Side-chain replacements in a minibinder against a DUF3231 family protein

The target is a DUF3231 family protein from Bacillales.

Target sequence: MPSSIDFIHDKQYMKGSTILGQKRLLNTIEFGVLYRAFESNITGMQLMKGFAQCAKDKDVQKYFSKGLELSKEIILENEGILIESNIQPPSTPGGTVTSSTIAPFSDRLMLFCNYLLGSFSLGGQGFSATFLWRNDLITKIGVQAKDIFEYTREGAALLMSKGWIEEPPKMDL

Starting binder sequence: SSWLVKGLKDSLIEIAEAQEKYPDYAFSYNIVINIIEAKLEYMKAAGVNSPEFKETMEMLKKVRKRNDELLEALN

This is the structural model for those sequences.
């Protein structure tokens, strides 16, 4: 059982290079952040695939298709990082949704739930991102978070244009 | 009171109705129920405790229980 705790002694830890020019191994915090991001995007991809096939409204269909493509890009990038680090990506996302098994949800329900999922994704990534000390990781995760943020804001705008989101109480000014 | 609680409640009502009409989609319901539950649990941890919130939490329990029965039937 390892019994020692060592201190990081040099900010070169953030560059992530060994003497031989190889990238240093992920620490356990970096692993956890990347693994969670990978799982979250697999779940999101499967959900948006099903939602895109079931949506009735053209704008809603296009929105989910865009989200599907974004999730695919993120999944491929994170898979590459895990494999480069000799970590097997998760083989099975939680739950399975196919086009033949997706329920006939209303477009409002699908878009509302997708908005909640985007918000959860951003909250988790933003909170954890300051612990990605290897510079190449924070750069990649930062771009992913920006893309998810922009996508999620587009979802809020779509909910508003369709009249599917109630105004929160106003502040009395 | 909260617009978010009402949206979550309306979503659970839609799911409950769908469970009656289309029981074979329990895997799809499970995914959406998990999303709704995660948000409700976050709000609970943040101290939300209105009567509408409590009603919505009770509705979540009923919808999940029903969905577990449907998932068992699909095995």
């Amino acid at each position: 059982m390892p019994s020692s705790i060592d201190f990081i002694h040099d900010k070169q830890y953030m560059k992530g290079s060994t003497i031989l020019g190889q990238k240093r191994l992920l620490n356990t915090i970096e692993f956890g952040v990347l693994y969670r991001a990978f799982e979250s995007n697999i779940t999101g991809m499967q959900l948006m695939k099903g939602f895109a096939q079931c949506a009735k409204d053209k704008d809603v269909q296009k929105y989910f298709s865009k989200g599907l493509e974004l999730s695919k890009e993120i999944i491929l990038e994170n898979e590459g990082i895990l494999i480069e680090s000799n970590i097997q990506p998760p083989s099975t996302p939680g739950g399975t949704v196919t086009s033949s098994t997706i329920a006939p949800f209303s477009d409002r329900l699908m878009l509302f739930c997708n908005y909640l999922l985007g918000s959860f994704s951003l909250g988790g990534q933003g909170f954890s991102a300051t612990f990605l000390w290897r510079n190449d990781l924070i750069t990649k995760i930062g771009v992913q978070a920006k893309d998810i943020f922009e996508y999620t804001r587009e979802g809020a705008a779509l909910l508003m244009s369709k009249g599917w989101i109630e105004e929160p109480p106003k502040m009395d000014l | 009171s909260s617009w978010l609680v009402k949206g979550l409640k309306d979503s659970l009502i839609e799911i409950a109705e769908a469970q009656e009409k289309y029981p074979d989609y329990a895997f799809s319901y499970n995914i959406v129920i998990n999303i709704i539950e995660a948000k409700l649990e976050y709000m609970k941890a943040a101290g939300v405790n209105s009567p509408e919130f409590k009603e919505t939490m009770e509705m979540l329990k009923k919808v999940r229980k029903r969905n577990d029965e449907l998932l068992e039937a699909l095995n």

All structures and binding outcomes here are computer predictions, not measurements.

Trial 1. The first replacement is Glu14→Met, in the binder's first helix. The glutamate hydrogen-bonds to the backbone and side chain of target Ser106, forms a salt bridge with target Arg108 and rests against target Leu109. Predicted affinity afterwards stands far below that of the starting design, which remains the current lead. The variant cannot be placed reliably on the target, so its contacts are unknown. Methionine probably suffers from being unable to supply those polar interactions.

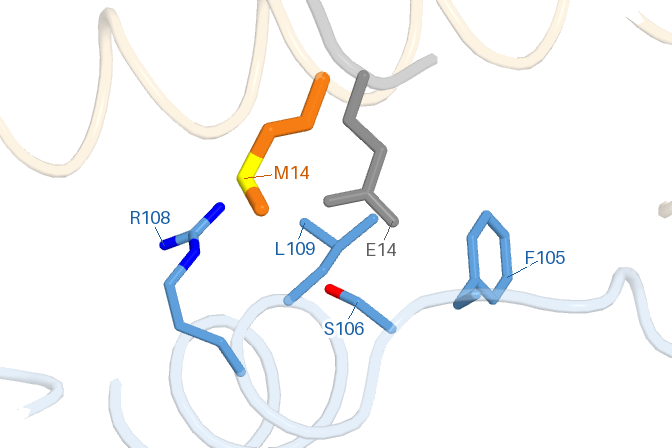
Glu14→Met, overlaid on the earlier design's pose, with the old side chain gray, the new one orange and target Phe105, Ser106, Arg108 and Leu109 blue. These views use one predicted model apiece and draw its polar contacts as dashes; the text goes by what most predictions agree on, which may be fewer bonds.

Trial 2. Gly7→Ala and Lys39→Gln come together. Gly7, in the first helix, only grazes target Arg108 and Phe112, while Lys39, in the second, lies against target Leu116 and Phe120. Predicted affinity goes up, and this variant becomes the current lead. Ala7 now sits against target Phe112, Gln39 keeps the lysine's partners, and binder Val32 reaches target Cys113. Alanine may fill a small gap and steady the helix, but neither replacement can be credited alone.

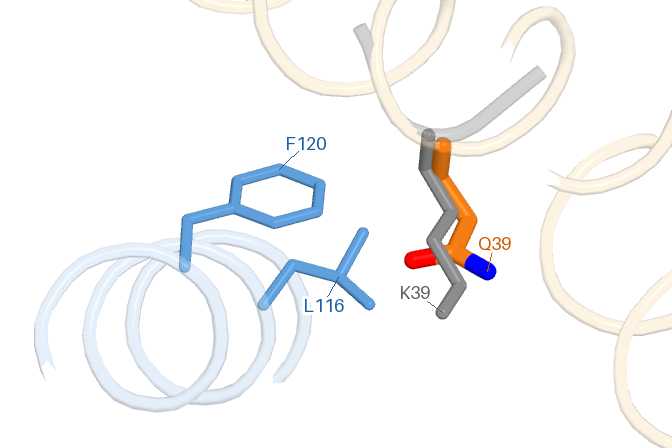
Lys39→Gln beside target Leu116 and Phe120.

Trial 3. Tyr22→Asp changes a binder loop residue that leans on target Pro104. The prediction suggests poorer binding, so tyrosine stays. Asp22 makes no lasting contact with the target, although binder Val32 picks up target Leu109. A short, charged side chain is probably a poor cover for proline's nonpolar ring.

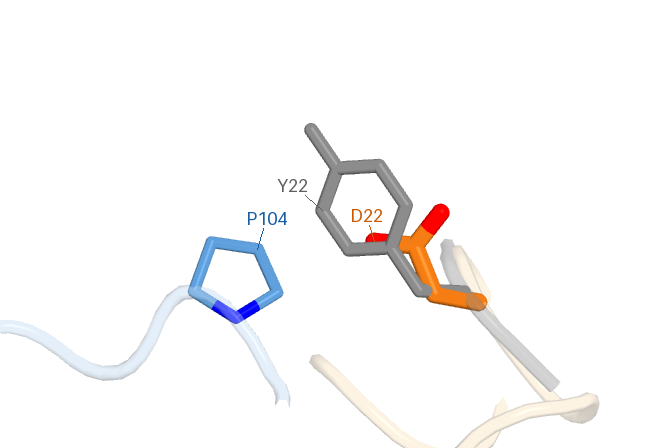
Tyr22→Asp beside target Pro104.

Trial 4. Val32→Ile enlarges a second-helix residue that touches target Phe105 and Cys113. The model expects diminished binding, and valine is kept. Isoleucine holds those contacts and adds target Phe51, but binder Ser28 loses its packing and backbone hydrogen bond with target Ala103. The extra bulk may nudge the helix away from that target loop.

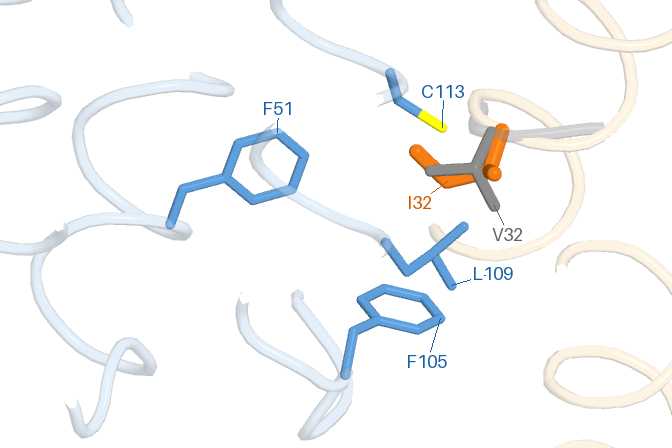
Val32→Ile among target Phe51, Phe105, Leu109 and Cys113.

Trial 5. Tyr42→Arg replaces a second-helix residue with no consistent target contact. Modelled affinity stands above that of the current lead, so the replacement is carried forward. Arg42 hydrogen-bonds to target Ser119 and lies along target Phe120, while binder Ser28 loses a hydrogen bond to the backbone of target Thr101. Arginine plausibly suits this spot because its flexible stem can follow the ring while its tip reaches the hydroxyl.

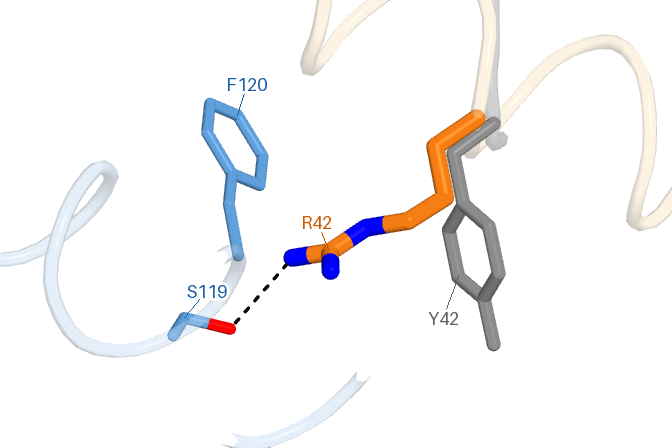
Tyr42→Arg beside target Ser119 and Phe120.

Trial 6. Leu4→Met is paired with Ile31→Pro. Leu4, in the first helix, contacts target Phe112, and Ile31, in the second, contacts target Leu47. Predicted affinity rises, making this the current lead. Met4 spans target Phe112 and Leu116, and Pro31 still meets target Leu47. Binder Ser28 gains a hydrogen bond to the backbone of target Ser100, binder Val32 trades target Cys113 for Phe51 and Leu109, and binder Lys6 loses its salt bridge to target Glu166. Methionine's reach may help, or proline, normally disruptive in helices, may reseat this one. The trial cannot separate them.

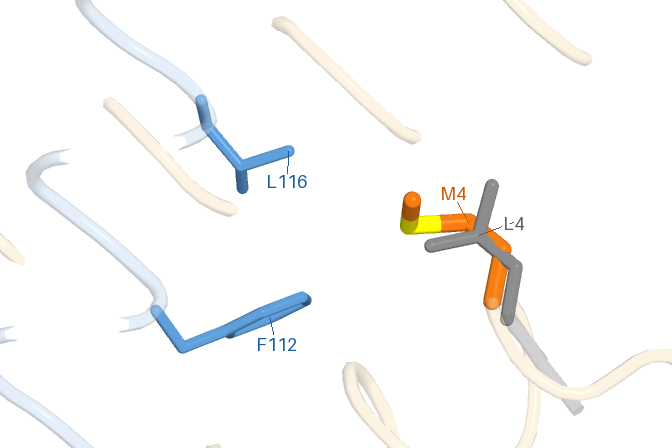
Leu4→Met beside target Phe112 and Leu116.

Trial 7. Glu14→Lys reverses the charge of the residue engaging target Ser106, Arg108 and Leu109. The calculation suggests much poorer binding, and the replacement is dropped. Lys14 merely brushes target Leu109, binder Ser11 loses its hydrogen bond to target Arg108, and binder Met4 leaves target Phe112. New contacts from binder Trp3 and Lys6 to target Glu166 do not compensate. The likely problem is a positive group that cannot accept hydrogen bonds, placed near arginine.

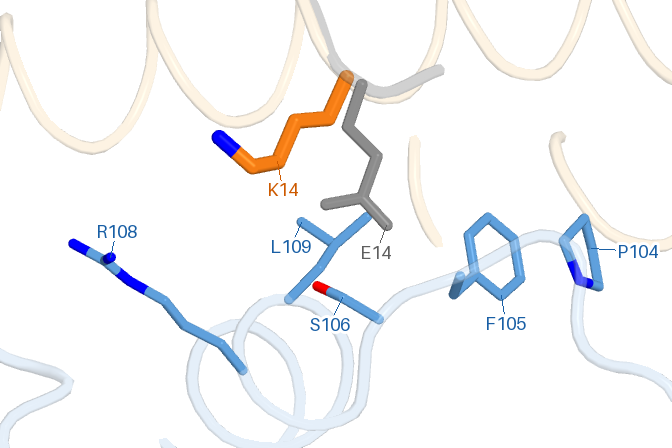
Glu14→Lys with target Ser106, Arg108, Leu109 and their neighbours.

Trial 8. Glu14→Asp shortens the acid facing target Ser106, Arg108 and Leu109, while Gln39→Gly removes the side chain lying on target Leu116 and Phe120. The model expects greatly diminished binding, so neither is kept. Asp14 retains the salt bridge and the bond to the serine's side chain, but misses its backbone. Gly39 hardly reaches target Phe120, and binder Arg42 and Ser28 lose their bonds to target Ser119 and Ser100, respectively. Shorter reach, lost packing and glycine's tendency to loosen helices could all contribute.

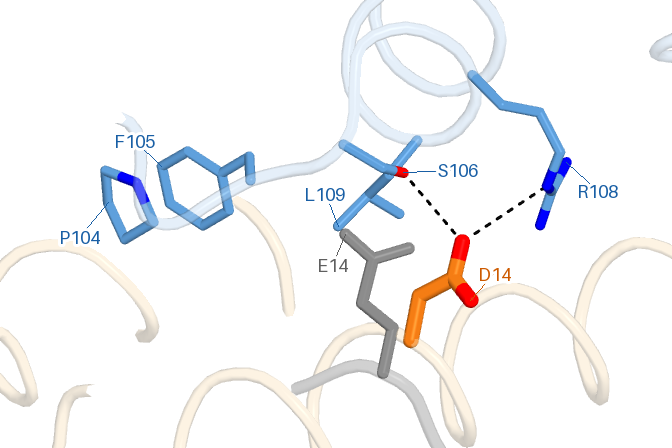
Glu14→Asp with target Ser106, Arg108, Leu109 and their neighbours.

Trial 9. Phe27→Ile and Gln39→Ala both alter the second helix, where Phe27 touches target Ser99 and Gln39 touches target Leu116 and Phe120. Computed affinity stands below that of the current lead, which is retained. Ile27 has no stable partner, and Ala39 keeps only target Phe120. Binder Glu14 also loses its salt bridge, and binder Arg42 its hydrogen bond. Smaller side chains may leave the interface less well seated, though either replacement could be responsible.

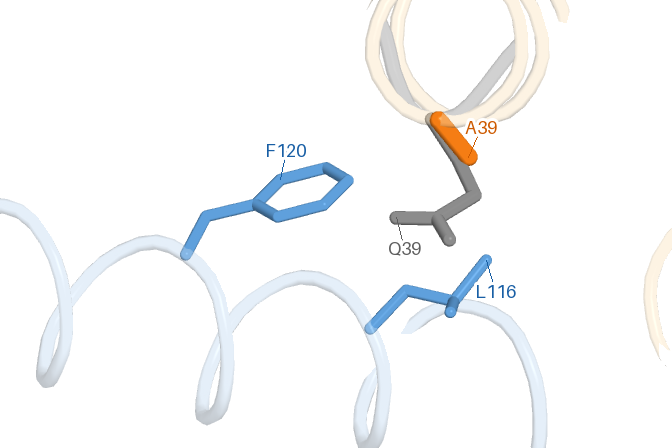
Gln39→Ala beside target Leu116 and Phe120.

Trial 10. Ile15→Met accompanies Tyr29→Phe. Ile15, in the first helix, skims target Leu109, and Tyr29, in the second, covers target Pro104 and Phe105. Predicted affinity stays about the same, and the current lead is unchanged. Phe29 preserves the ring's contacts and Met15 reaches target Phe105, while binder Ser28 loses its bond to target Ser100. The tyrosine hydroxyl looks dispensable, although opposing effects could be cancelling.

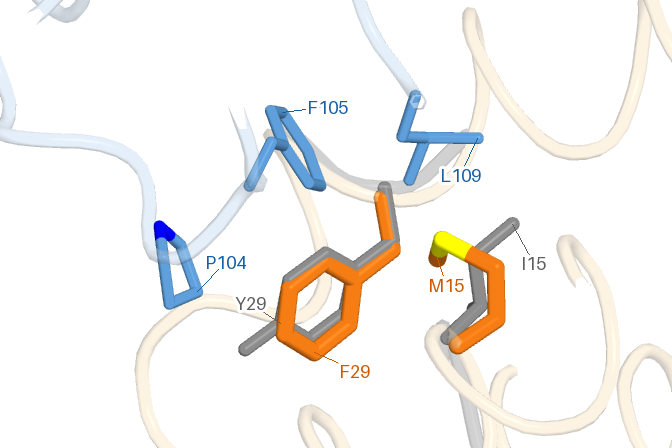
Tyr29→Phe and Ile15→Met near target Pro104, Phe105 and Leu109.

Trial 11. Arg42→Phe replaces the side chain that bonds to target Ser119 and lies along target Phe120. The prediction points to poorer binding, so arginine stays. Phe42 finds no steady contact, just like the original tyrosine. A rigid ring apparently cannot match arginine's reach and polar tip, even with an aromatic target residue nearby.

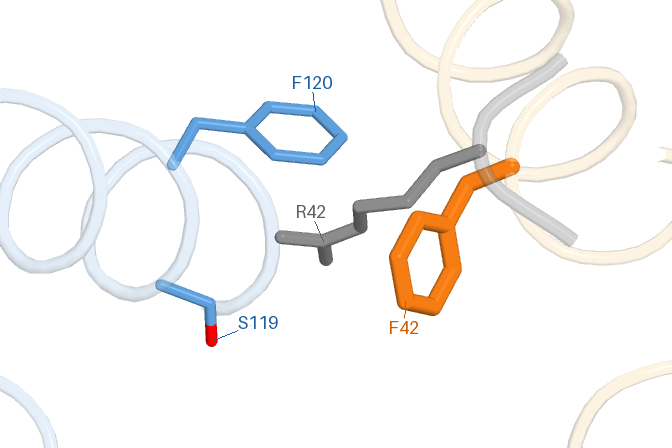
Arg42→Phe beside target Ser119 and Phe120.

Trial 12. Tyr22→Met revisits the loop residue resting on target Pro104. The model expects essentially unaltered binding, and the current lead keeps tyrosine. Met22 maintains the proline contact, and binder Trp3 and Lys6 gain contacts with target Glu166. Taken with the aspartate trial, this suggests that position 22 needs nonpolar bulk, which does not have to be aromatic.

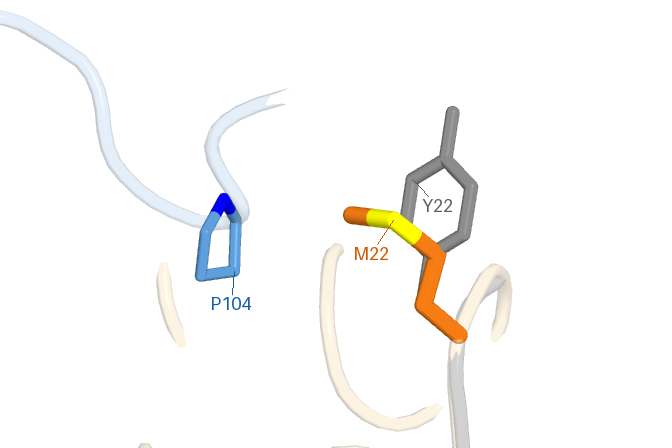
Tyr22→Met beside target Pro104.

Trial 13. Leu8→Ile and Glu14→Arg both fall in the first helix. Leu8 contacts target Phe112, and Glu14 engages target Ser106, Arg108 and Leu109. Predicted affinity stands far below that of the current lead, and both are discarded. Ile8 loses steady contact. Arg14 still touches target Leu109, but lacks the serine hydrogen bonds and puts positive charge beside target Arg108, which also loses its bond to binder Ser11. Repulsion would fit the lysine result, and lost packing at position 8 may add to the cost.

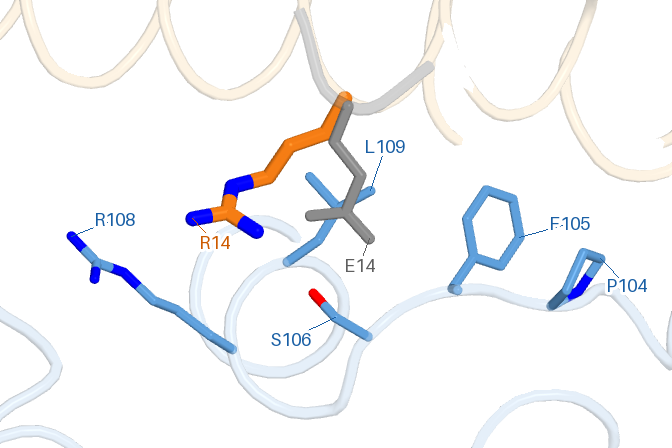
Glu14→Arg with target Ser106, Arg108, Leu109 and their neighbours.

Trial 14. Phe27→Tyr adds a hydroxyl to the ring touching target Ser99. Predicted affinity holds roughly level, and the replacement is not adopted. Tyr27 has no persistent target contact, while binder Trp3 gains one with target Glu166. The ring's contact with the serine therefore seems to contribute little.

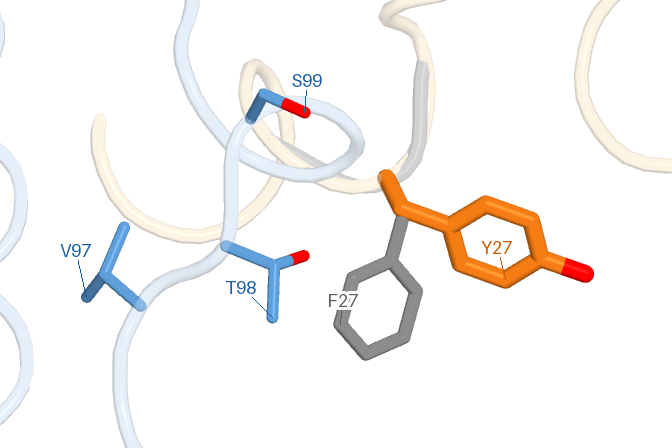
Phe27→Tyr near target Val97, Thr98 and Ser99.

Trial 15. Ile15→Val trims a residue that just skims target Leu109, and Arg42→Tyr restores the starting residue where arginine meets target Ser119 and Phe120. The calculation suggests much poorer binding, so the current lead stands. Val15 remains marginal, Tyr42 again lacks a steady partner, and binder Ile35 comes away from target Leu117. Losing arginine probably explains part of the drop, as in trial 11, but valine's share is unresolved.

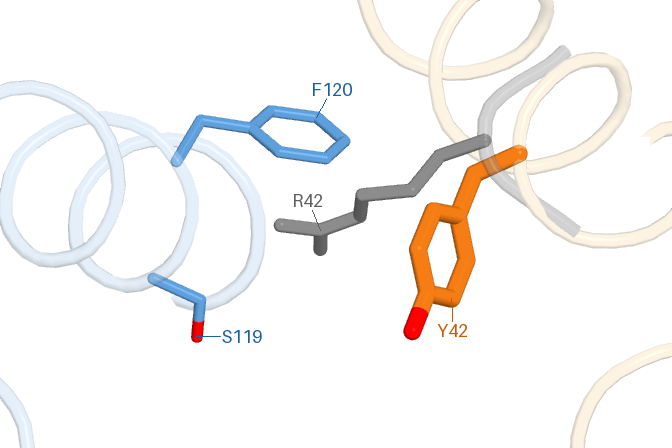
Arg42→Tyr beside target Ser119 and Phe120.

Trial 16. Ala7→Asn is combined with Gln39→His. Ala7 sits against target Phe112, and Gln39 against target Leu116 and Phe120. The model expects sharply diminished binding, and neither is carried forward. Asn7 still touches target Phe112, but binder Met4 and Leu8 no longer do, and His39 keeps only target Leu116. A larger, polar residue at position 7 may disturb the nonpolar cluster around the ring, though histidine's lost contact could matter too.

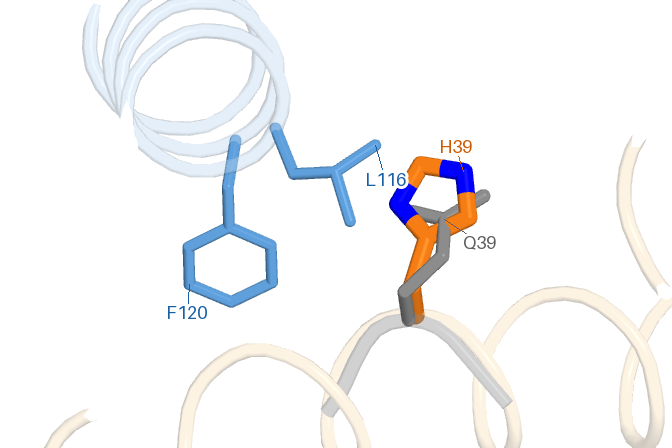
Gln39→His beside target Leu116 and Phe120.

Trial 17. Lys6→Arg and Leu8→Tyr alter the first helix, where Lys6 has only glancing contact with target Glu166 and Leu8 rests on target Phe112. Predicted affinity falls steeply, so both are dropped. Arg6 forms a salt bridge with target Glu166 and Tyr8 reaches target Phe112 and Leu116, while binder Met4 loses that leucine. Binder Glu14 also sits less closely against target Ser106, and binder Ser28 loses its bond to target Ser100. Tyrosine may crowd its neighbours, but the contacts do not clearly explain so large a fall.

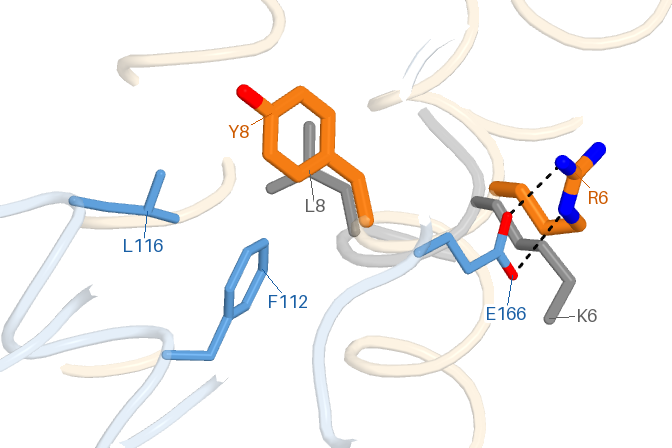
Leu8→Tyr and Lys6→Arg with target Phe112, Leu116 and Glu166.

The best design overall comes from trial 6 and carries Leu4→Met, Gly7→Ala, Ile31→Pro, Lys39→Gln and Tyr42→Arg. Its predicted binding is far better than the starting design's, and its interface is modelled with confidence.

Final binder sequence: SSWMVKALKDSLIEIAEAQEKYPDYAFSYNPVINIIEAQLERMKAAGVNSPEFKETMEMLKKVRKRNDELLEALN

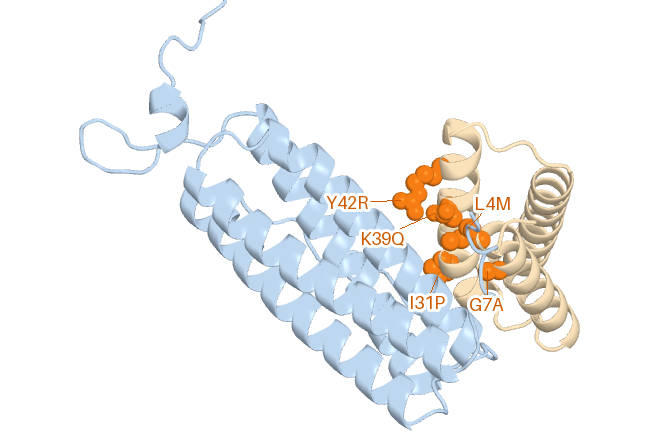
The final complex, with the target pale blue, the binder pale orange and side chains that differ from the start shown as orange spheres.

Against this target, the predictions most clearly favor glutamate at binder position 14, facing target Ser106 and Arg108, with binder Ser11 also bonding to that arginine. Methionine and positive charges are best avoided at 14, and aspartate, tried only in a pair, misses the backbone bond. At binder position 42, they favor arginine over an aromatic ring for reaching target Ser119 and Phe120.

Elsewhere, the predictions mostly favor well-fitted nonpolar contact. Binder Met4, Ala7 and Leu8 surround target Phe112, and binder Trp3 covers target Ile165 and Pro168. Target Pro104 and Phe105 suit tyrosine or methionine at binder position 22 and an aromatic ring at 29. Binder Pro31, Val32, Ile35 and Ala38 line the target's hydrophobic helical surface, with binder Gln39 spanning target Leu116 and Phe120. The predictions disfavor aspartate at binder position 22 and the bulkier isoleucine at 32. On the weaker evidence of paired replacements, they also disfavor asparagine at 7, isoleucine or tyrosine at 8, and glycine, alanine or histidine at 39.